# Design review: a minibinder against a lytic transglycosylase domain

The target is a lytic transglycosylase domain-containing protein from Pseudomonadota, possibly a single domain of the full protein. Its binding site is a mostly helical surface bordered by loops, and the binder is a 69-residue miniprotein. All structures and outcomes here are computational predictions, plausible but not verified by measurement.

Target sequence: MIDLPPASPPVAPYTAAINRETCVLQAAAHYRAHPDLVRAIIRTEKGTTGKVSYNKNGSFDMGLMQINSVHLTDFKKFNISRDMLVNNECLNIFIGTYLLRRGMLGTEDFWKGVGNYHSTTPEKNALYKQRVWENLKVIQGRK

Starting binder: QDFAGMKASKKTWYEKEELAEALIDIISAMIKAAEKEGSPAAKAEAKSLKKLLKKQKKQLATVRKKIAQ

A model of the two together, with the target as the first chain:
């Protein structure tokens, strides 16, 4: 018996049914976050639709906002699969923006709240929020 | 991993219920976004999302019964 190789992940770009700009604006409005902040996080994460990034602890980050696989057990119970998180750009944006807002609600310090998207560990939070700030400046045309 | 940030954090039981409710809210918001865009592809996506939303609501009810045990 010859074992088949594992299926390759889809290599073709996901064709979004809902335009990315629409999704960013609507998710940002829904969660009361600035759309440029959402864009800055996407840039900071270097995320793309279809991207899977593996972490040292065996988990992986998915899609445009690099959402971690730890959530998959709960997502699957609600019919949100790994493939959807990796390839459905609009879903990824809405879930990521929700998680961003949840991190911001945990503190009165805006930039600490942004850093909570990545980590609540002080050193990691501080590095992340600095990276997001730099990318926000790029997005807004500041030097 | 105890605290990695919201994109990676593990969930307590209460946070798991909140996440489930948030997923339903997210799908509802995506349906509105698709309807606002209004293209044929977006309308087809909205129909698919409405079917997903129905399944999610049934699943949440099941989860809530299990929590109340």
């Amino acid at each position: 018996m010859i074992d088949l190789p594992p299926a390759s992940p889809p290599v073709a770009p996901y064709t979004a049914a809902i335009n990315r700009e629409t999704c960013v604006l609507q998710a940002a409005a829904h969660y009361r976050a600035h759309p440029d902040l959402v864009r800055a996080i996407i840039r900071t994460e270097k995320g793309t639709t279809g991207k899977v990034s593996y972490n040292k602890n065996g988990s992986f980050d998915m899609g445009l906002m690099q959402i971690n696989s730890v959530h998959l057990t709960d997502f699957k119970k609600f019919n949100i699969s790994r493939d959807m998180l990796v390839n459905n750009e609009c879903l990824n944006i809405f879930i990521g923006t929700y998680l961003l807002r949840r991190g911001m609600l945990g503190t009165e310090d805006f930039w600490k709240g942004v850093g909570n998207y990545h980590s609540t560990t002080p050193e990691k939070n501080a590095l992340y929020k600095q990276r997001v700030w730099e990318n926000l400046k790029v997005i807004q045309g500041r030097k | 991993q105890d605290f990695a940030g919201m994109k990676a954090s593990k969930k307590t039981w209460y946070e798991k219920e909140e996440l489930a409710e948030a997923l339903i809210d997210i799908i509802s918001a995506m349906i509105k976004a698709a309807e606002k865009e209004g293209s044929p592809a977006a309308k087809a996506e909205a129909k698919s999302l409405k079917k997903l939303l129905k399944k999610q609501k049934k699943q949440l009810a099941t989860v809530r019964k299990k929590i109340a045990q």

Binder helix 1 runs from target D74 and F78, across F94 and I95, to I18. Helix 2 returns alongside it, from target A17 to N79 and F78. Every mutation is in the binder and is compared with the running best, initially the starting design.

## The F78 edge and the middle of helix 1

Trial 1 makes Q59L, replacing a helix 2 glutamine that rests against target F78. The variant is expected to be a weaker binder. Leucine still touches F78, but the binder shifts, and its distant E37 and E45 lose contact with target I18. A more hydrophobic residue here may reseat the helices at the expense of their far end.

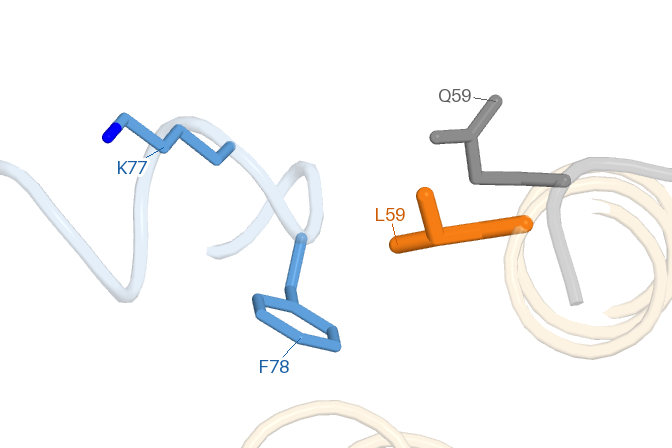
Q59L near target K77 and F78, with the old binder laid onto the new pose, the old side chain gray, the new one orange and target residues blue. In every panel, a dashed line is a polar contact in that particular model; a bond that most other predictions lack is treated as absent in the text.

Trial 2, I26F, changes an isoleucine nestled among target Y31, F94, I95 and Y98. It is predicted to impair binding severely. The model finds no reliable placement for the binder, so no new contacts can be described. The ring is probably too large for this pocket.

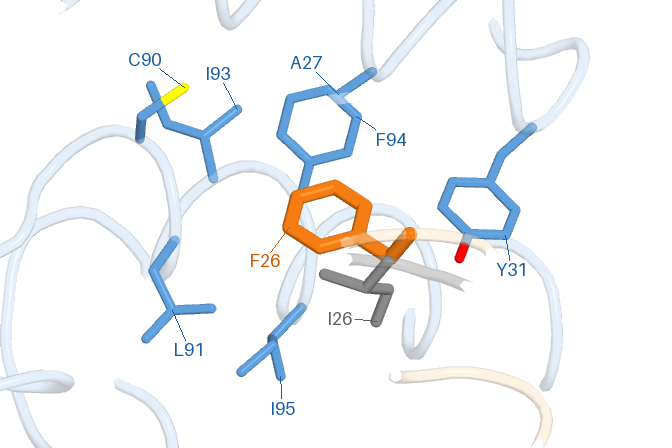
I26F laid onto the earlier pose, among target residues including Y31, L91, F94 and I95.

In trial 3, I27Q replaces an isoleucine that only grazes target L91. Predicted binding is about the same, and I27 stays. Glutamine makes marginal contact with target I80 and L91, suggesting a position peripheral enough to accept a polar group.

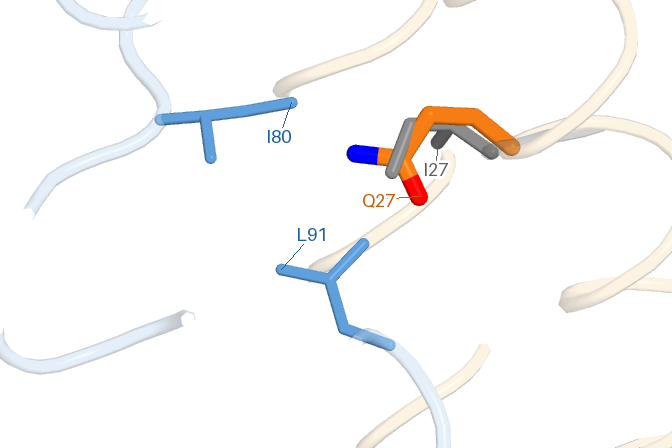
I27Q beside target I80 and L91.

Trial 4 tests I26Y at the isoleucine enclosed by target Y31, F94, I95 and Y98. The calculation strongly disfavors it, and no dependable pose emerges. Tyrosine likely shares phenylalanine's problem of bulk, and adds a hydroxyl that is costly to bury.

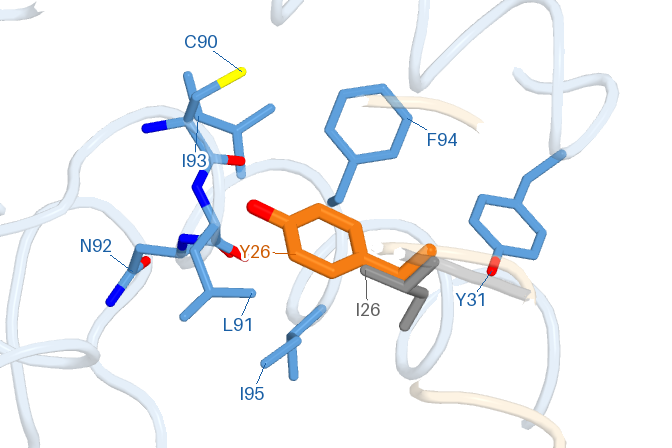
I26Y laid onto the earlier pose, with target residues including Y31, L91, F94 and I95.

Trial 5, D25S, shortens an aspartate that hydrogen-bonds to target H30. Weaker binding is expected. Serine holds no lasting target contact, the pose shifts, and binder A22 and I26 part from target Y98 and Y31, respectively. Aspartate's reach to the histidine may help position helix 1.

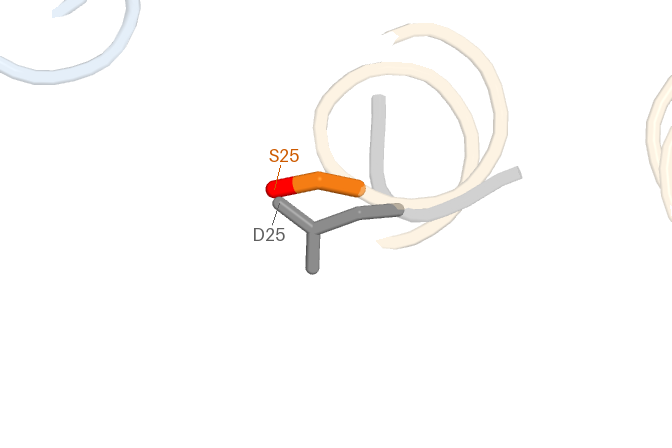
D25S with the old binder laid onto the new pose and no target residue close enough to draw.

Trial 6 makes M30E, where methionine lies against target C90, L91 and F94. This is predicted to impair binding greatly. Glutamate gives up all of these partners and touches target I18 instead. The likely cause is that a carboxylate cannot shed its water cheaply on such a nonpolar patch.

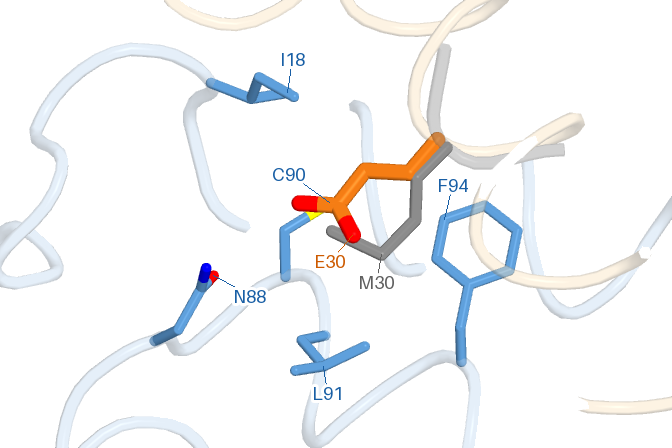
M30E with target I18, N88, C90, L91 and F94.

Trial 7, I26L, substitutes an isomer for the isoleucine touching target Y31, F94, I95 and Y98. The result is expected to be a much weaker binder. Leucine keeps F94 and I95 but loses both tyrosines, and the binder moves. Together with the aromatic variants, this suggests that the pocket selects for isoleucine's shape as well as its size and hydrophobicity.

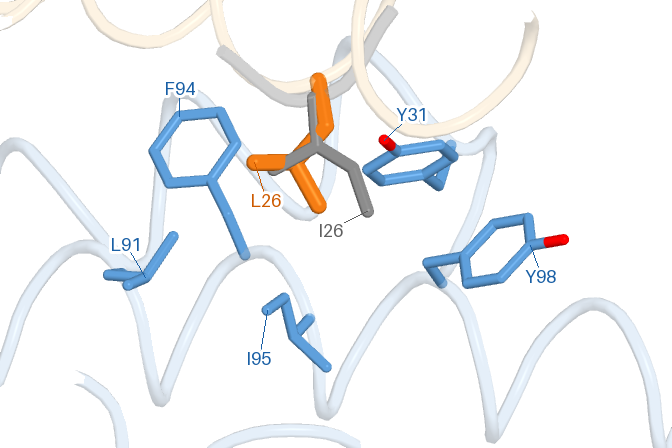
I26L among target Y31, L91, F94, I95 and Y98.

In trial 8, L23K replaces a leucine seated against target F75, F78, I80 and I95. It is heavily disfavored by the calculation. In a shifted pose, lysine still touches both phenylalanines and hydrogen-bonds to the backbone of target D74, but leaves I80 and I95. Its charged tip probably turns toward a polar partner, leaving the hydrophobic hollow underfilled.

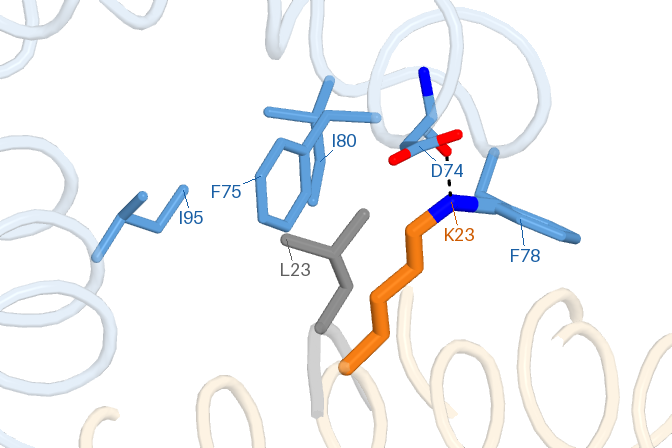
L23K with target D74, F75, F78, I80 and I95.

## Helix 2 at the A17 and N88 loops

Trial 9, E45V, alters a glutamate that lies against target A17 and I18 and hydrogen-bonds to N88. The mutation is predicted to impair binding. Valine only brushes target P13, A17 and I18, so it seems too short for the gap, and its side chain cannot form the hydrogen bond.

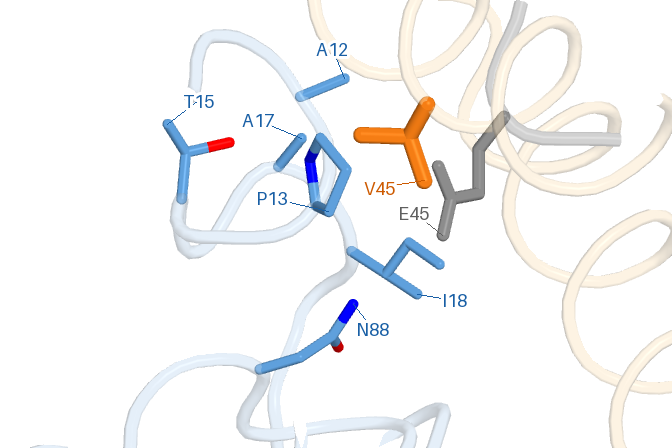
E45V near target residues including P13, A17, I18 and N88.

Trial 10 makes E45W at the same glutamate, which spans target A17, I18 and N88. The calculation disfavors this too. Tryptophan retains contact with A17 and I18 but lacks the bond to N88. Both substitutions lose that bond, which suggests that nonpolar contact does not make up for it.

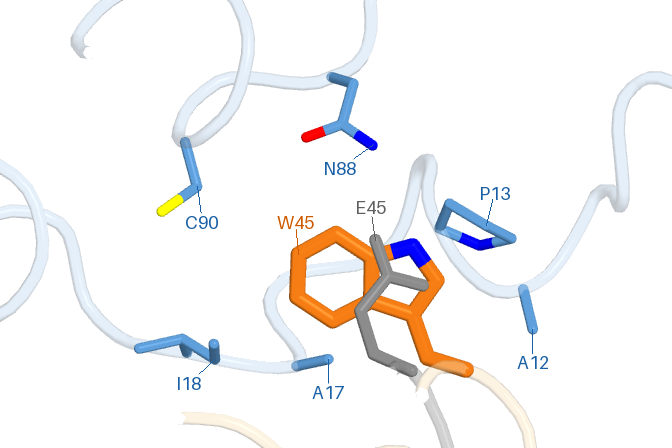
E45W near target residues including A17, I18, N88 and C90.

## The two ends of helix 1

Trial 11, K16Y, replaces a lysine that touches target D74. The variant is expected to be a stronger binder and becomes the running best. The pose shifts, tyrosine lies against target K77 and F78, and binder F3 joins it there, while binder L19 also reaches F78. The gain could reflect this packing or simply the removal of a positive charge near target K77.

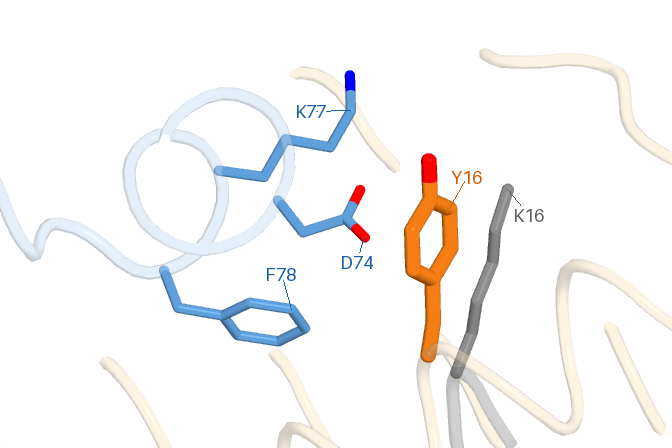
K16Y beside target D74, K77 and F78, with the old binder laid onto the new pose.

Trial 12 makes A33L, changing an alanine that contacts target Q26. It is predicted to improve binding, making K16Y/A33L the running best. Leucine keeps Q26 and extends to target I18 and F94. Bridging these hydrophobic residues apparently outweighs the loss of binder E37's hydrogen bonds to target T22 and the N19 backbone.

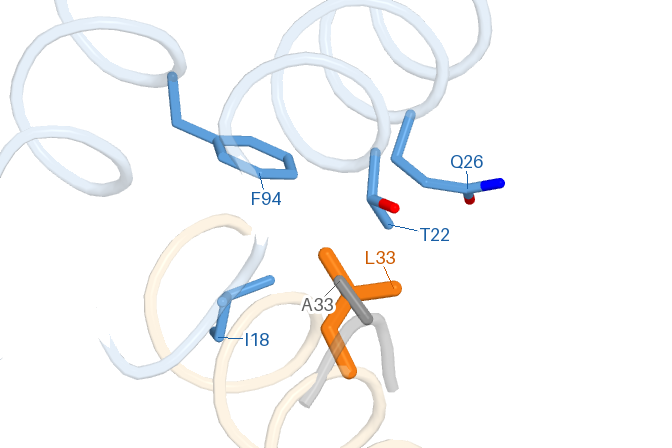
A33L with target I18, T22, Q26 and F94.

## The flanks of the interface

In trial 13, Q56I replaces a glutamine that hydrogen-bonds to the backbone of target F78. The calculation shows no clear preference, so Q56 is retained. Isoleucine leans on F78 instead, perhaps trading the hydrogen bond for nonpolar contact of similar value.

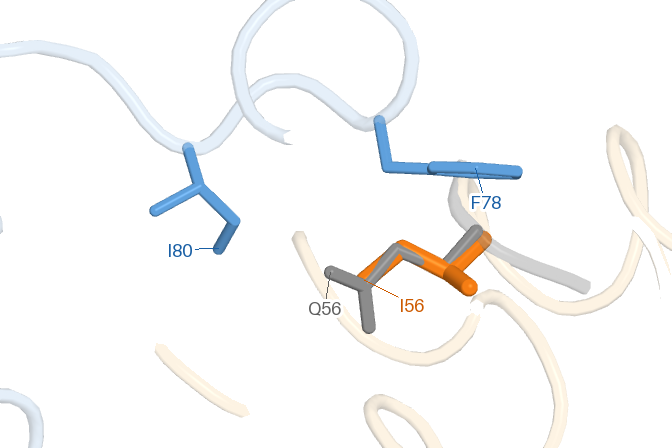
Q56I beside target F78 and I80.

Trial 14, A22G, removes a methyl group that rests on target Y98. Predicted binding is essentially unchanged, and the mutation is not kept. Glycine only skims target Y31 and Y98, while binder E18 gains a salt bridge to target R102 and binder D25 a hydrogen bond to target H30. These may offset the lost packing.

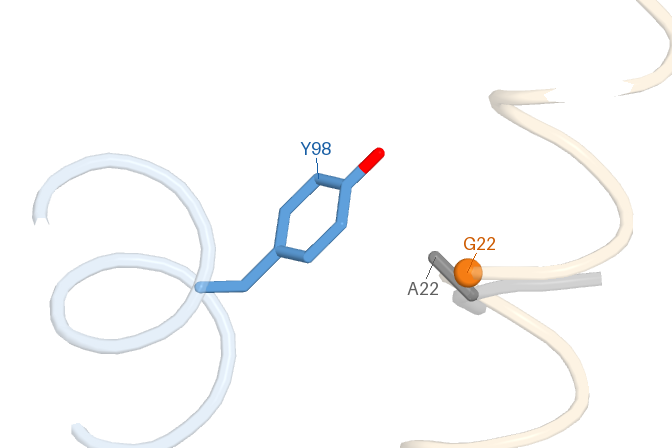
A22G next to target Y98.

Trial 15 makes S48I at a helix 2 serine with no persistent target contact. The variant is expected to bind about as well, and S48 stays. Isoleucine finds no steady partner either, probably because this position lies outside the contact surface.

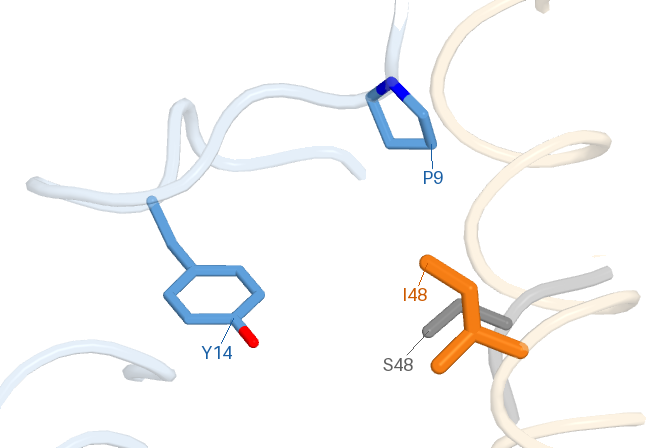
S48I with target P9 and Y14.

## Helix 1 opposite Q26 and K77

Trial 16, L33Y, changes the leucine that touches target I18, Q26 and F94. It is disfavored by the calculation. Tyrosine hydrogen-bonds to Q26 and still contacts F94, but loses I18. The new bond seems a poor exchange for leucine's fit between the hydrophobic residues.

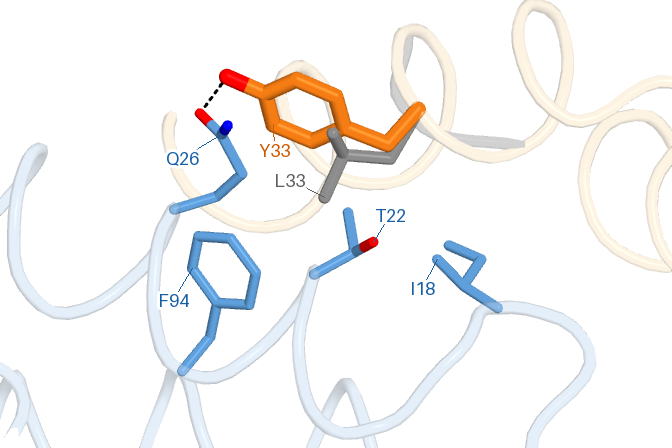
L33Y with target I18, T22, Q26 and F94.

In trial 17, Y16D replaces the tyrosine lying on target K77 and F78. Little change in binding is predicted, and Y16 remains. In a shifted pose, aspartate forms a salt bridge with K77 and touches F78, but sits near the like charge of target D74. Binder F3 also leaves K77 and F78. The salt bridge may balance these costs.

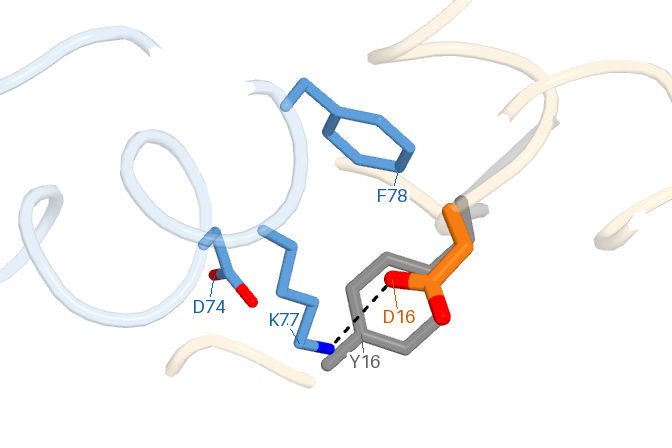
Y16D near target D74, K77 and F78.

Trial 18 tests Y16N at the same tyrosine beside target K77 and F78. The calculation rates it about level with the running best, which is retained. Asparagine scarcely reaches target D74, K77 or F78, and binder F3 again loses its contacts. Since tyrosine, aspartate and asparagine fare alike, the benefit of K16Y probably owes more to removing lysine than to adding a ring.

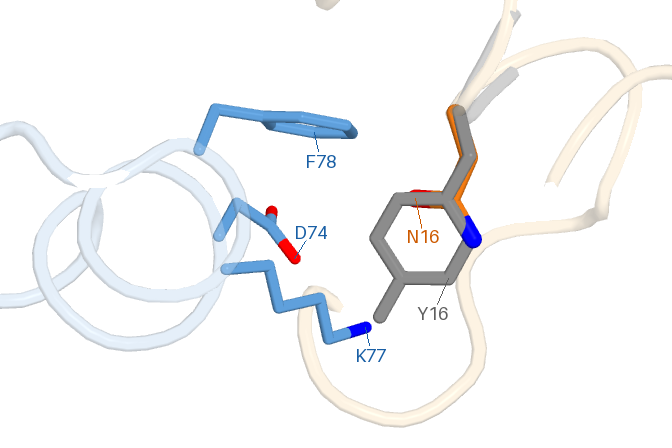
Y16N near target D74, K77 and F78.

Trial 19, L33G, removes the side chain that spans target I18, Q26 and F94. The variant is expected to be a weaker binder, so L33 stays. Glycine has only a glancing contact with Q26, and neighboring binder A34 loses I18. Across the residues tried here, a medium-sized aliphatic side chain appears to fill the space best.

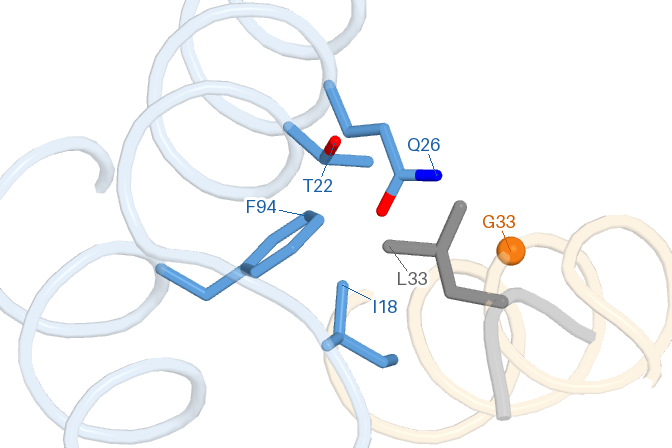
L33G with target I18, T22, Q26 and F94.

## The whole interface

The best design overall is K16Y/A33L, which is expected to be a much stronger binder than the starting design. Its interface is modelled with confidence.

Final binder: QDFAGMKASKKTWYEYEELAEALIDIISAMIKLAEKEGSPAAKAEAKSLKKLLKKQKKQLATVRKKIAQ

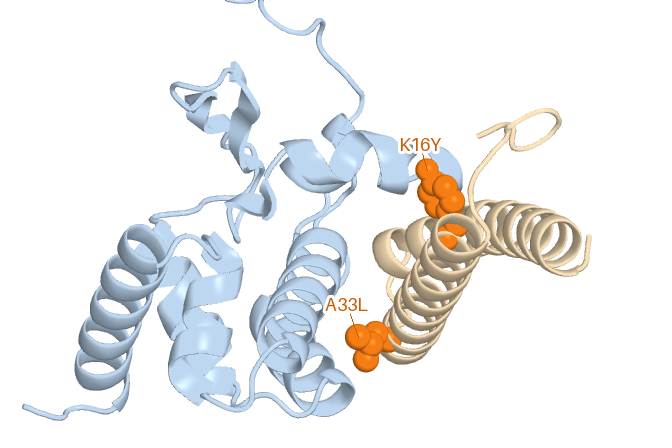
The final complex, with the target pale blue, the binder pale orange and the K16Y/A33L side chains as orange spheres.

The predictions favor a binder that lays a closely fitted hydrophobic stripe along helix 1. Binder L23 fills the hollow formed by target F75, F78, I80 and I95, binder I26 sits among target Y31, F94, I95 and Y98, and binder M30 covers target C90, L91 and F94. The largest predicted losses come from lysine at 23, glutamate at 30, and an aromatic ring or even leucine at 26. At binder position 33, leucine extends the stripe to target I18 and is preferred to alanine, glycine or tyrosine.

Around the stripe, the calculation favors keeping certain polar binder residues: E45 for its hydrogen bond to target N88, Q59 over leucine beside target F78, and D25 over serine, although its bond to target H30 comes and goes between designs. At binder position 16, near target K77, lysine is the residue to avoid, while the neutral and acidic replacements tried do about equally well. Binder positions 22, 27, 48 and 56 each tolerate the one substitution tried, with no predicted gain.